# Nanobody mutations against a Lactobacillales NUDIX protein

The target is a NUDIX domain-containing protein from Lactobacillales.

Target sequence: MRARVIIYNPKLDSILLIHRKKNGRDYWVIPGGGAKNQETPTQTAIREIKEELDLDFVPQELSSIFEIAEEDEVQKVFLLKPI

Starting nanobody, numbered sequentially along the chain: QVQLVESGGGLVQAGGSLRLSCAASGRTSSTFLMGWFRQAQGKEREFVATIMVVVGFRYYTNSVKGRFTISRDDATNTVYLQMNSLKPEDTAIYYCAAIRLSRFRISPDYDEYDYWGQGTQVTVSS

The predicted pose of the binder on its target:
């Protein structure tokens, strides 16, 4: 199971992405990752965002919007609107 | 498998407007990002605009900001590109493209996109 978090700033009409570079080419990814230690999807989202972006938030700030089951993996997608 | 079909291209005078449509069919729940690329004669295919299907976030290349608007109709799985204040430099074949949901990526590079339409010609006369 993986969690993905769309971090939307409505004041800037922008989303926060992680910049990656591979083979000299740039791309941007939605933050997230796989569950650890029998985490719930919400727990995974909180931990991954802290690890990747050093951001803290409470579960009430997340909205679950959908999930995907592809390639034998479930991905839970959340929306986060920072205060 | 997702199929994309563009329509709405044509000939228009500079300063005019045109609206492109991209109808998606098939496993449309597998698309994450839908958008538009264009290719002018003798040039590489370039990114124009994209919309994140699930939340409506929009992103534009700098040369079209303020003139082009991307939008989506959830009921028909159709993405639109409203093109205003058209210039001769906007003349190109316009392609609809999509990234599948499992990628969770935003990229201006056309080789990162999984699904493509056939293209629709837009010609802007001076």
């Amino acid at each position: 199971m993986r969690a993905r978090v769309i971090i939307y700033n409505p004041k800037l009409d922008s989303i926060l992405l992680i910049h990656r570079k591979k083979n000299g080419r740039d791309y941007w990814v939605i933050p997230g990752g796989g569950a650890k230690n029998q985490e719930t999807p919400t727990q995974t989202a909180i931990r991954e965002i802290k690890e990747e972006l050093d951001l803290d938030f409470v579960p009430q700030e997340l909205s679950s919007i959908f999930e995907i089951a592809e390639e034998d993996e479930v991905q839970k997608v959340f929306l986060l609107k920072p205060i | 498998q997702v199929q994309l079909v563009e329509s709405g291209g044509g000939l228009v005078q500079a300063g005019g407007s045109l609206r492109l449509s991209c109808a998606a069919s098939g496993r449309t729940s597998s698309t994450f990002l839908m958008g538009w690329f264009r290719q002018a004669q003798g040039k590489e295919r370039e990114f124009v605009a994209t919309i994140m299907v699930v939340v409506g976030f929009r992103y534009y290349t700098n040369s079209v900001k303020g003139r082009f608007t991307i939008s989506r109709d959830d009921a028909t799985n159709t993405v639109y590109l409203q093109m205003n204040s058209l210039k001769p430099e906007d003349t190109a074949i316009y392609y609809c493209a999509a990234i599948r949901l499992s990628r969770f990526r935003i990229s201006p590079d056309y080789d990162e996109y999984d699904y493509w339409g056939q293209g629709t010609q837009v010609t802007v006369s001076s």

Every structure and binding outcome here is computed rather than measured.

## CDR3 and CDR2 along the target's strands

Step 1 makes Leu101Ile and Ile106Val in CDR3. Leu101 rests on target Phe66 and Ile68, while Ile106 touches target Leu17 and pairs its backbone with Trp28. Relative to the starting design, predicted binding is essentially unchanged, so neither mutation is kept. Both replacements retain those contacts, suggesting that these sites tolerate small aliphatic changes, although binder Asp109 leaves target Arg25.

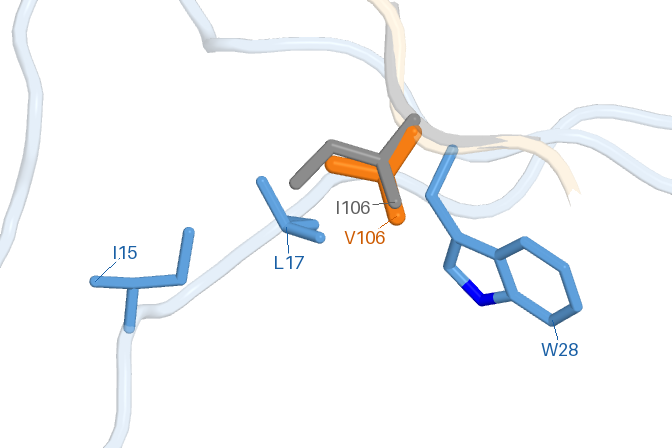
Ile106Val near target Ile15, Leu17 and Trp28, with the old side chain gray, the new one orange and target residues blue. In every panel, a dashed line is a polar contact in that particular model; the text goes by what most predictions agree on, which may be fewer bonds.

Step 2 combines Phe57Trp in CDR2 with Arg105Tyr in CDR3. The old residues lie against target Ile15 and Tyr27, respectively. This variant is predicted to be a stronger binder and becomes the parent for further mutation. Trp57 extends to target Tyr8 and Ser14, Tyr105 adds Val29, and binder Glu112 now touches and hydrogen-bonds to Tyr27. Broader aromatic coverage may explain the gain, but this step cannot divide the credit.

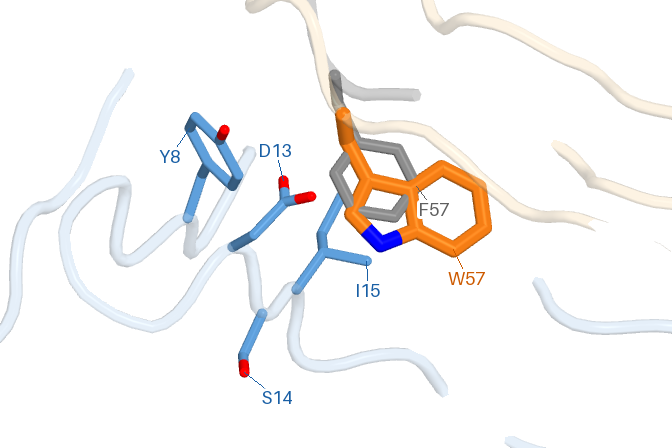
Phe57Trp beside target Tyr8, Asp13, Ser14 and Ile15.

Step 3 is Phe104Leu in CDR3. Phe104 sits among target Arg4, Ile30, Ile68, Gln75 and Val77, with a backbone hydrogen bond to Ile30. As a result of the mutation, predicted affinity rises, and Leu104 is carried forward. It settles on Phe66, Ile68 and Val77, giving up the other contacts and the backbone bond, while binder Trp57 reaches target Asp13. Leucine may fit this hydrophobic patch more comfortably than a rigid ring.

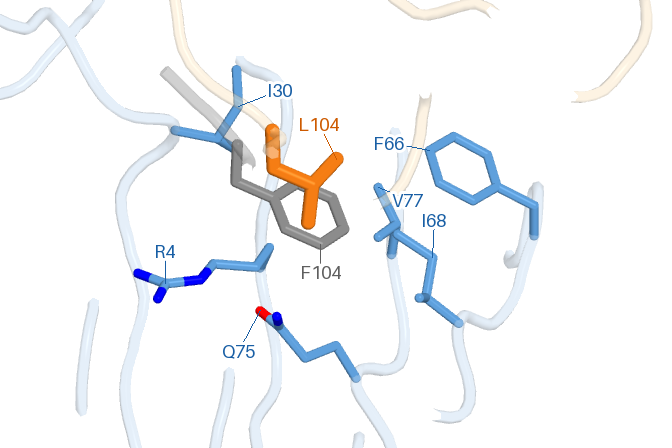
Phe104Leu among target Arg4, Ile30, Phe66, Ile68, Gln75 and Val77.

## The CDR2 turn near target Ile6 and Tyr8

Step 4 tries Val55Phe, where the parent's valine nestles against target Ile6 and Tyr8. The prediction places this variant far below the parent, and it is dropped. No reliable bound arrangement emerges. The site may be too tight for a ring.

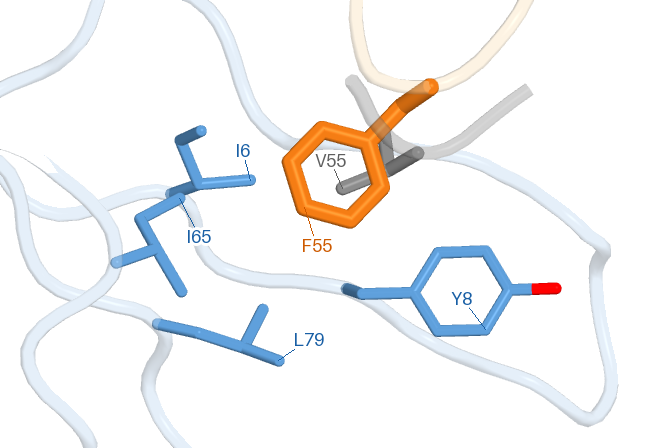
Val55Phe near target Ile6, Tyr8, Ile65 and Leu79.

Step 5 is Gly56Thr, at a residue that only grazes target Tyr8 and Asp13. If the binder takes on this mutation, its engagement is expected to be severely impaired, so glycine stays. Thr56 finds no consistent partner. Its neighbours Val55 and Trp57 both lose target Tyr8, and Trp57 also loses Asp13, while they pick up Ile15 and Leu17, respectively. Glycine probably permits a turn geometry that a branched residue disturbs.

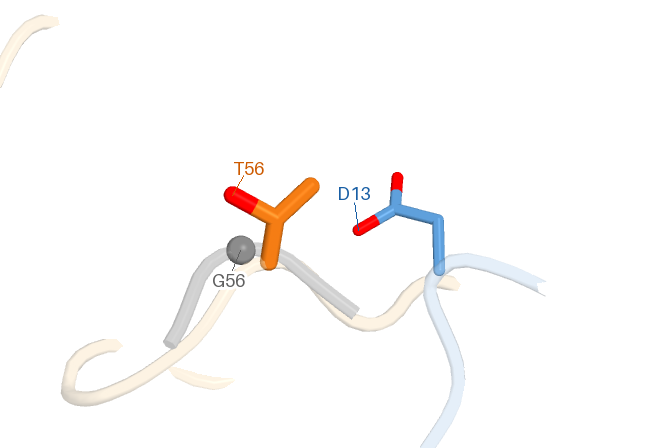
Gly56Thr beside target Asp13.

Step 6 pairs Val54Glu with Leu104Ala. Val54 touches target Phe66, and Leu104 covers Phe66, Ile68 and Val77. I'd call the pair a heavy loss for predicted binding, and it is discarded. The model finds no convincing placement for the binder. A charge against Phe66 and a cavity left by alanine are both plausible causes.

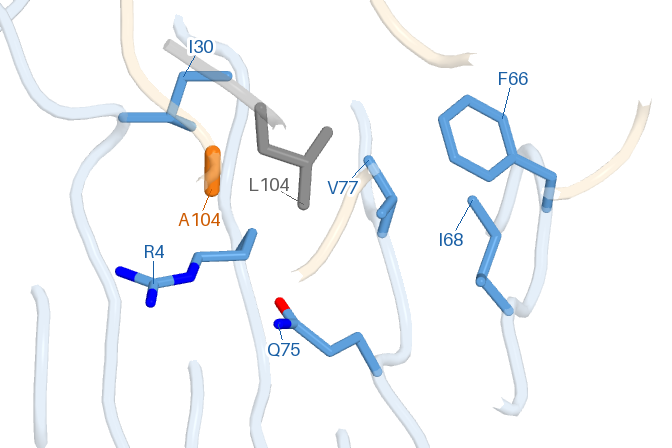
Leu104Ala among target Arg4, Ile30, Phe66, Ile68, Gln75 and Val77.

Step 7 makes Val55Pro, again replacing the valine that meets target Ile6 and Tyr8. Relative to the parent, predicted binding deteriorates sharply, and valine is retained. Pro55 keeps Ile6 but loses Tyr8. Its ring may constrain the turn in a way that prevents it from meeting both.

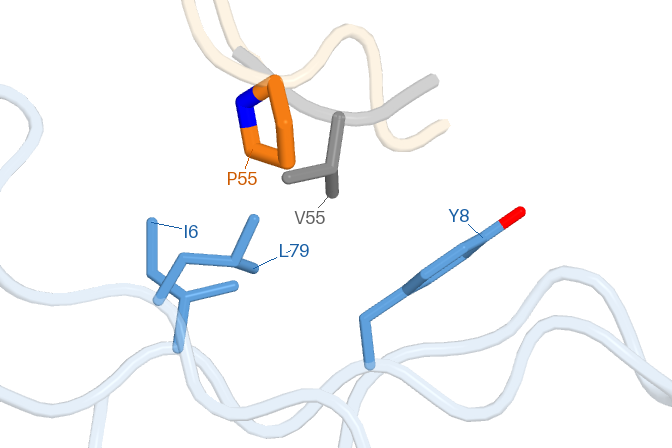
Val55Pro near target Ile6, Tyr8 and Leu79.

## CDR3 beside target Trp28

Step 8 is Ile106Lys. Ile106 contacts target Leu17 and shares a backbone hydrogen bond with Trp28. As a variant of the parent, this is predicted to be a much weaker binder and is set aside. It has no dependable docked structure. The likely cost is putting a charge on a nonpolar surface.

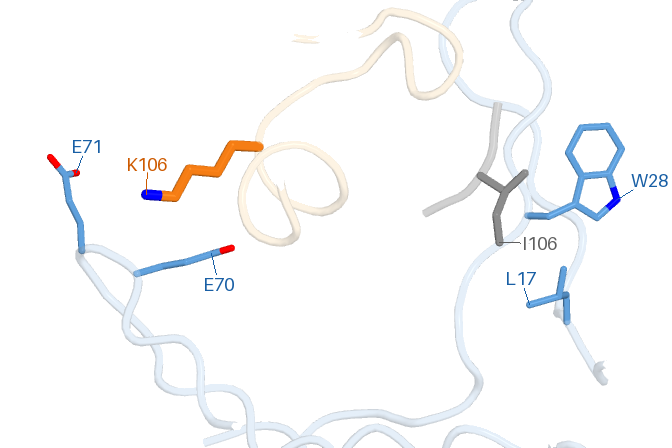
Ile106Lys laid onto the parent's pose, with target Leu17, Trp28, Glu70 and Glu71.

Step 9 tries Ile106Phe at the same site by target Leu17 and Trp28. With this mutation, predicted affinity increases, giving a new parent. Phe106 keeps the backbone bond and trades Leu17 for side-chain packing on Trp28. Binder Leu104 regains target Arg4 and the Ile30 backbone bond, and binder Ser107 hydrogen-bonds to the backbone of target Asp26. Aromatic packing may help seat this whole stretch of CDR3.

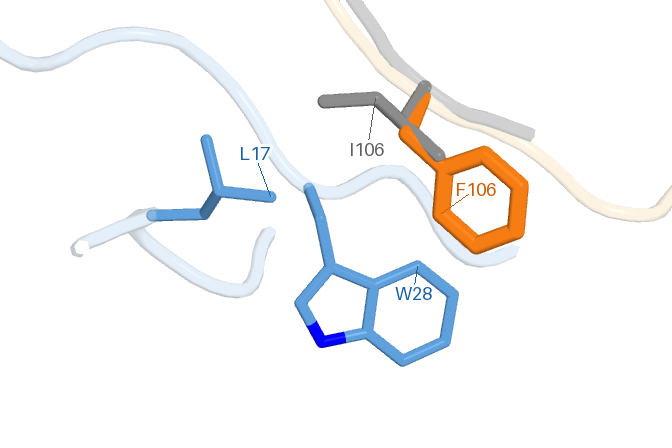
Ile106Phe beside target Leu17 and Trp28.

Step 10 combines Leu104Asp and Phe106Thr. Leu104 touches target Arg4, Ile30, Phe66, Ile68 and Val77, Phe106 lies on Trp28, and both make backbone bonds. The computed ranking puts the pair far below the parent, which stands. No credible complex is obtained. Replacing two hydrophobic anchors with small polar groups probably removes too much packing, though their separate costs are unknown.

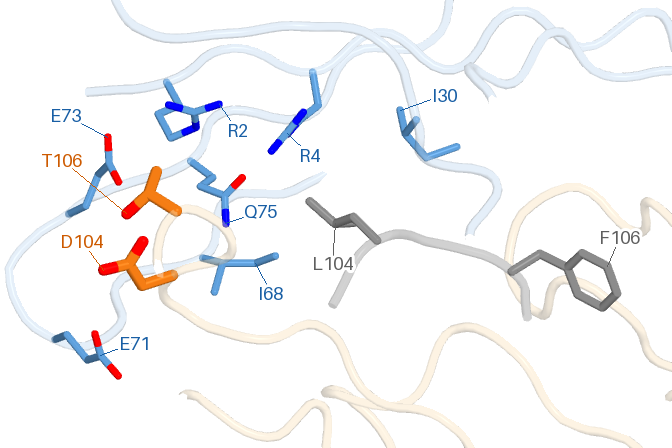
Leu104Asp and Phe106Thr laid onto the parent's pose, with nearby target residues including Arg4, Ile30, Ile68 and Gln75.

## From target Phe66 and Glu70 to Tyr8

Step 11 is Val54Ile, at the CDR2 residue resting on target Phe66. If the binder takes on isoleucine, its engagement is predicted to weaken, so Val54 remains. Ile54 adds target Ile65, but binder Trp57 and Arg58 lose their contact and backbone hydrogen bond, respectively, with target Asp13. The extra bulk may nudge the far side of the loop away.

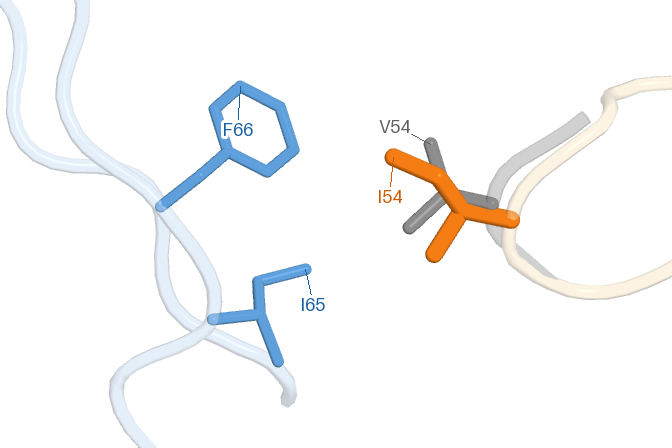
Val54Ile against target Ile65 and Phe66.

Step 12 joins Val55Thr with Ser102Trp in CDR3. Val55 meets target Ile6 and Tyr8, while Ser102 touches and hydrogen-bonds to target Glu70. I'd call the pair neutral for predicted binding, and the parent is unchanged. Thr55 keeps only Tyr8. Trp102 spreads over target Ile68, Ala69, Glu70, Glu73 and Gln75, with a backbone hydrogen bond to Gln75, and binder Arg100 forms a salt bridge with Glu70. A gain and a loss may cancel, or both mutations may matter little.

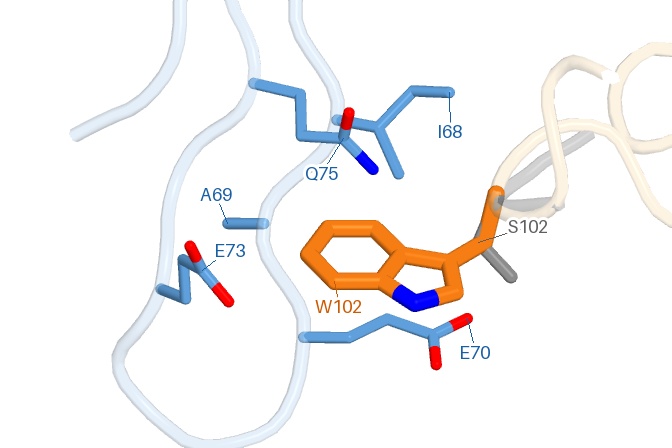
Ser102Trp beside target Ile68, Ala69, Glu70, Glu73 and Gln75.

Step 13 makes the reversion Trp57Phe. Trp57 spans target Tyr8, Asp13, Ser14 and Ile15. Against the parent, predicted binding falls steeply, and tryptophan stays. Phe57 reaches only Ser14 and Ile15; binder Val55 also loses Tyr8, and Arg58 loses its backbone bond to Asp13. This isolates the value of Trp57 in the current parent, where its larger ring seems to hold CDR2 in place.

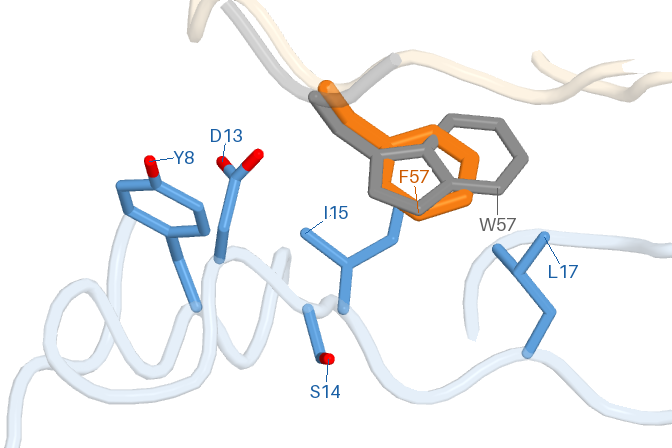
Trp57Phe near target Tyr8, Asp13, Ser14, Ile15 and Leu17.

## CDR1 and the hydrophobic face

Step 14 introduces Thr31Leu and Met34Ile in CDR1, where neither old residue consistently touches the target. The variant is predicted to bind more strongly and becomes the parent. Neither new residue makes a stable target contact either, so the contacts do not explain the gain. An effect on loop shape is possible.

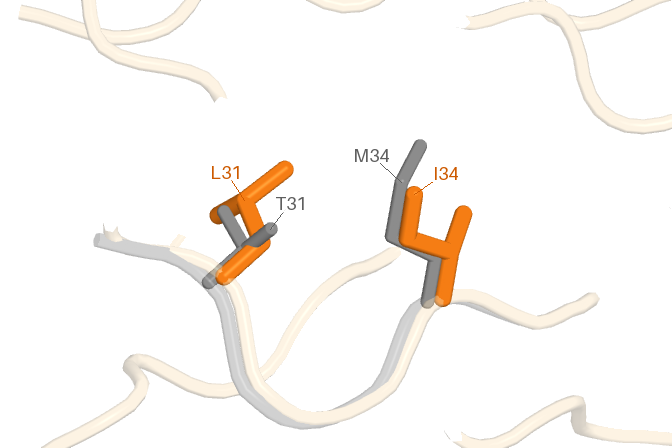
Thr31Leu and Met34Ile, with no target residue close enough to be drawn.

Step 15 is Leu104Met. Leu104 contacts target Arg4, Phe66, Ile68 and Val77 and pairs its backbone with Ile30. As a result of the swap, predicted affinity is neither clearly gained nor lost, and leucine is kept. Met104 preserves the backbone bond and exchanges Phe66 for packing on Ile30, while binder Ser102 gains a backbone bond to target Gln75. Either flexible, medium-sized hydrophobic residue appears to fill the site.

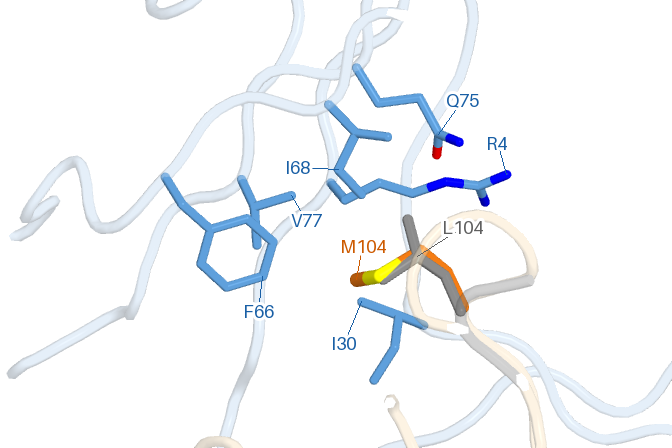
Leu104Met among target Arg4, Ile30, Phe66, Ile68, Gln75 and Val77.

Step 16 pairs Leu101Trp with Pro108Met in CDR3. Leu101 lies on target Phe66 and Ile68, and Pro108 on Trp28. The prediction ranks the pair below the parent, and it is not adopted. Trp101 adds target Val77 and Met108 keeps Trp28, but binder Leu104 shifts off Phe66 toward Gln75. Tryptophan may crowd Leu104, or losing proline may loosen the loop.

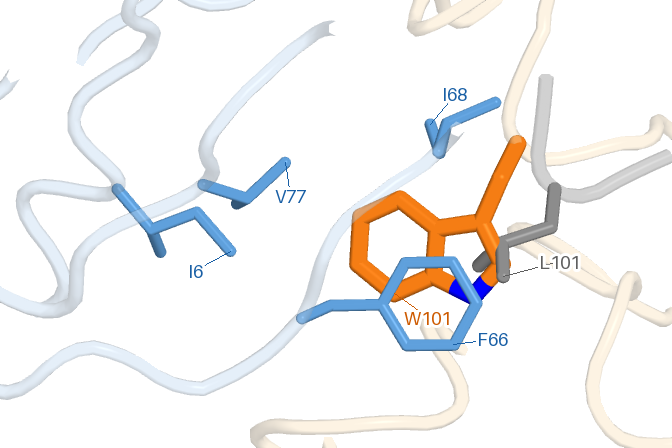
Leu101Trp near target Ile6, Phe66, Ile68 and Val77.

Step 17 tries Trp57Asp, replacing the ring that covers target Tyr8, Asp13, Ser14 and Ile15. With aspartate here, engagement is expected to be greatly impaired, so Trp57 is retained. Asp57 keeps Ser14 and Ile15 and hydrogen-bonds to the Ile15 backbone. However, binder Met52 loses Ile15, Val55 loses Tyr8, and Arg58 loses its backbone bond to Asp13. As with phenylalanine, insufficient reach is the likely problem, perhaps compounded by repulsion from Asp13.

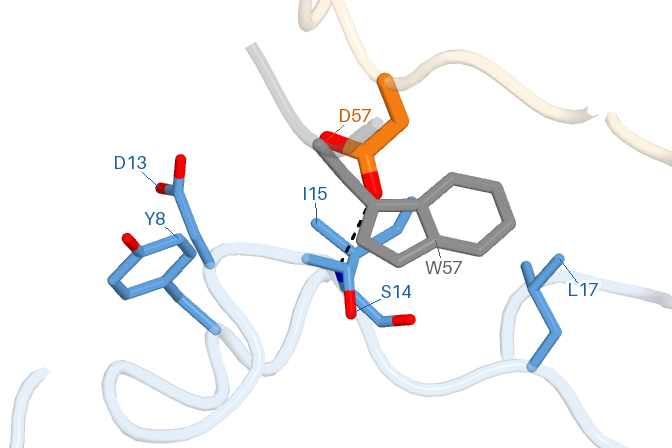
Trp57Asp near target Tyr8, Asp13, Ser14, Ile15 and Leu17.

## What the target favors

The best design comes from step 14 and carries Thr31Leu, Met34Ile, Phe57Trp, Phe104Leu, Arg105Tyr and Ile106Phe. It is predicted to bind far better than the start, with a confidently modelled interface.

Its sequence: QVQLVESGGGLVQAGGSLRLSCAASGRTSSLFLIGWFRQAQGKEREFVATIMVVVGWRYYTNSVKGRFTISRDDATNTVYLQMNSLKPEDTAIYYCAAIRLSRLYFSPDYDEYDYWGQGTQVTVSS

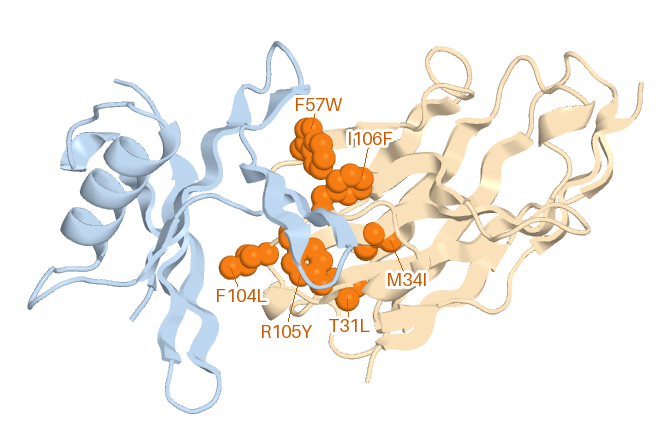
The whole final complex, with the target pale blue, the binder pale orange and side chains that differ from the start as orange spheres.

In CDR2, the predictions favor compact valines at 54 and 55 against target Ile6, Tyr8 and Phe66, glycine at 56, and tryptophan at 57 spanning Tyr8 and Asp13 through Ile15. Binder Met52 also covers Ile15, and Arg58 forms a salt bridge with Asp13.

In CDR3, they favor an aliphatic residue at 101 on target Phe66 and Ile68, leucine or methionine at 104 by Ile68 and Val77, and phenylalanine at 106 on Trp28. The backbones of 104 and 106 pair with target Ile30 and Trp28. Tyr105 covers target Tyr27 and Val29, and binder Asp111 and Glu112 form salt bridges with target Arg25. Tyr105 and the CDR1 pair, Leu31 and Ile34, are supported only in combination.

The predictions argue against extra bulk at 54 to 56, proline at 55, a smaller residue at 57, and charge on the hydrophobic anchors. Added contacts alone are a poor guide, especially when a mutation pulls neighbouring residues away from target Tyr8, Asp13 or Phe66.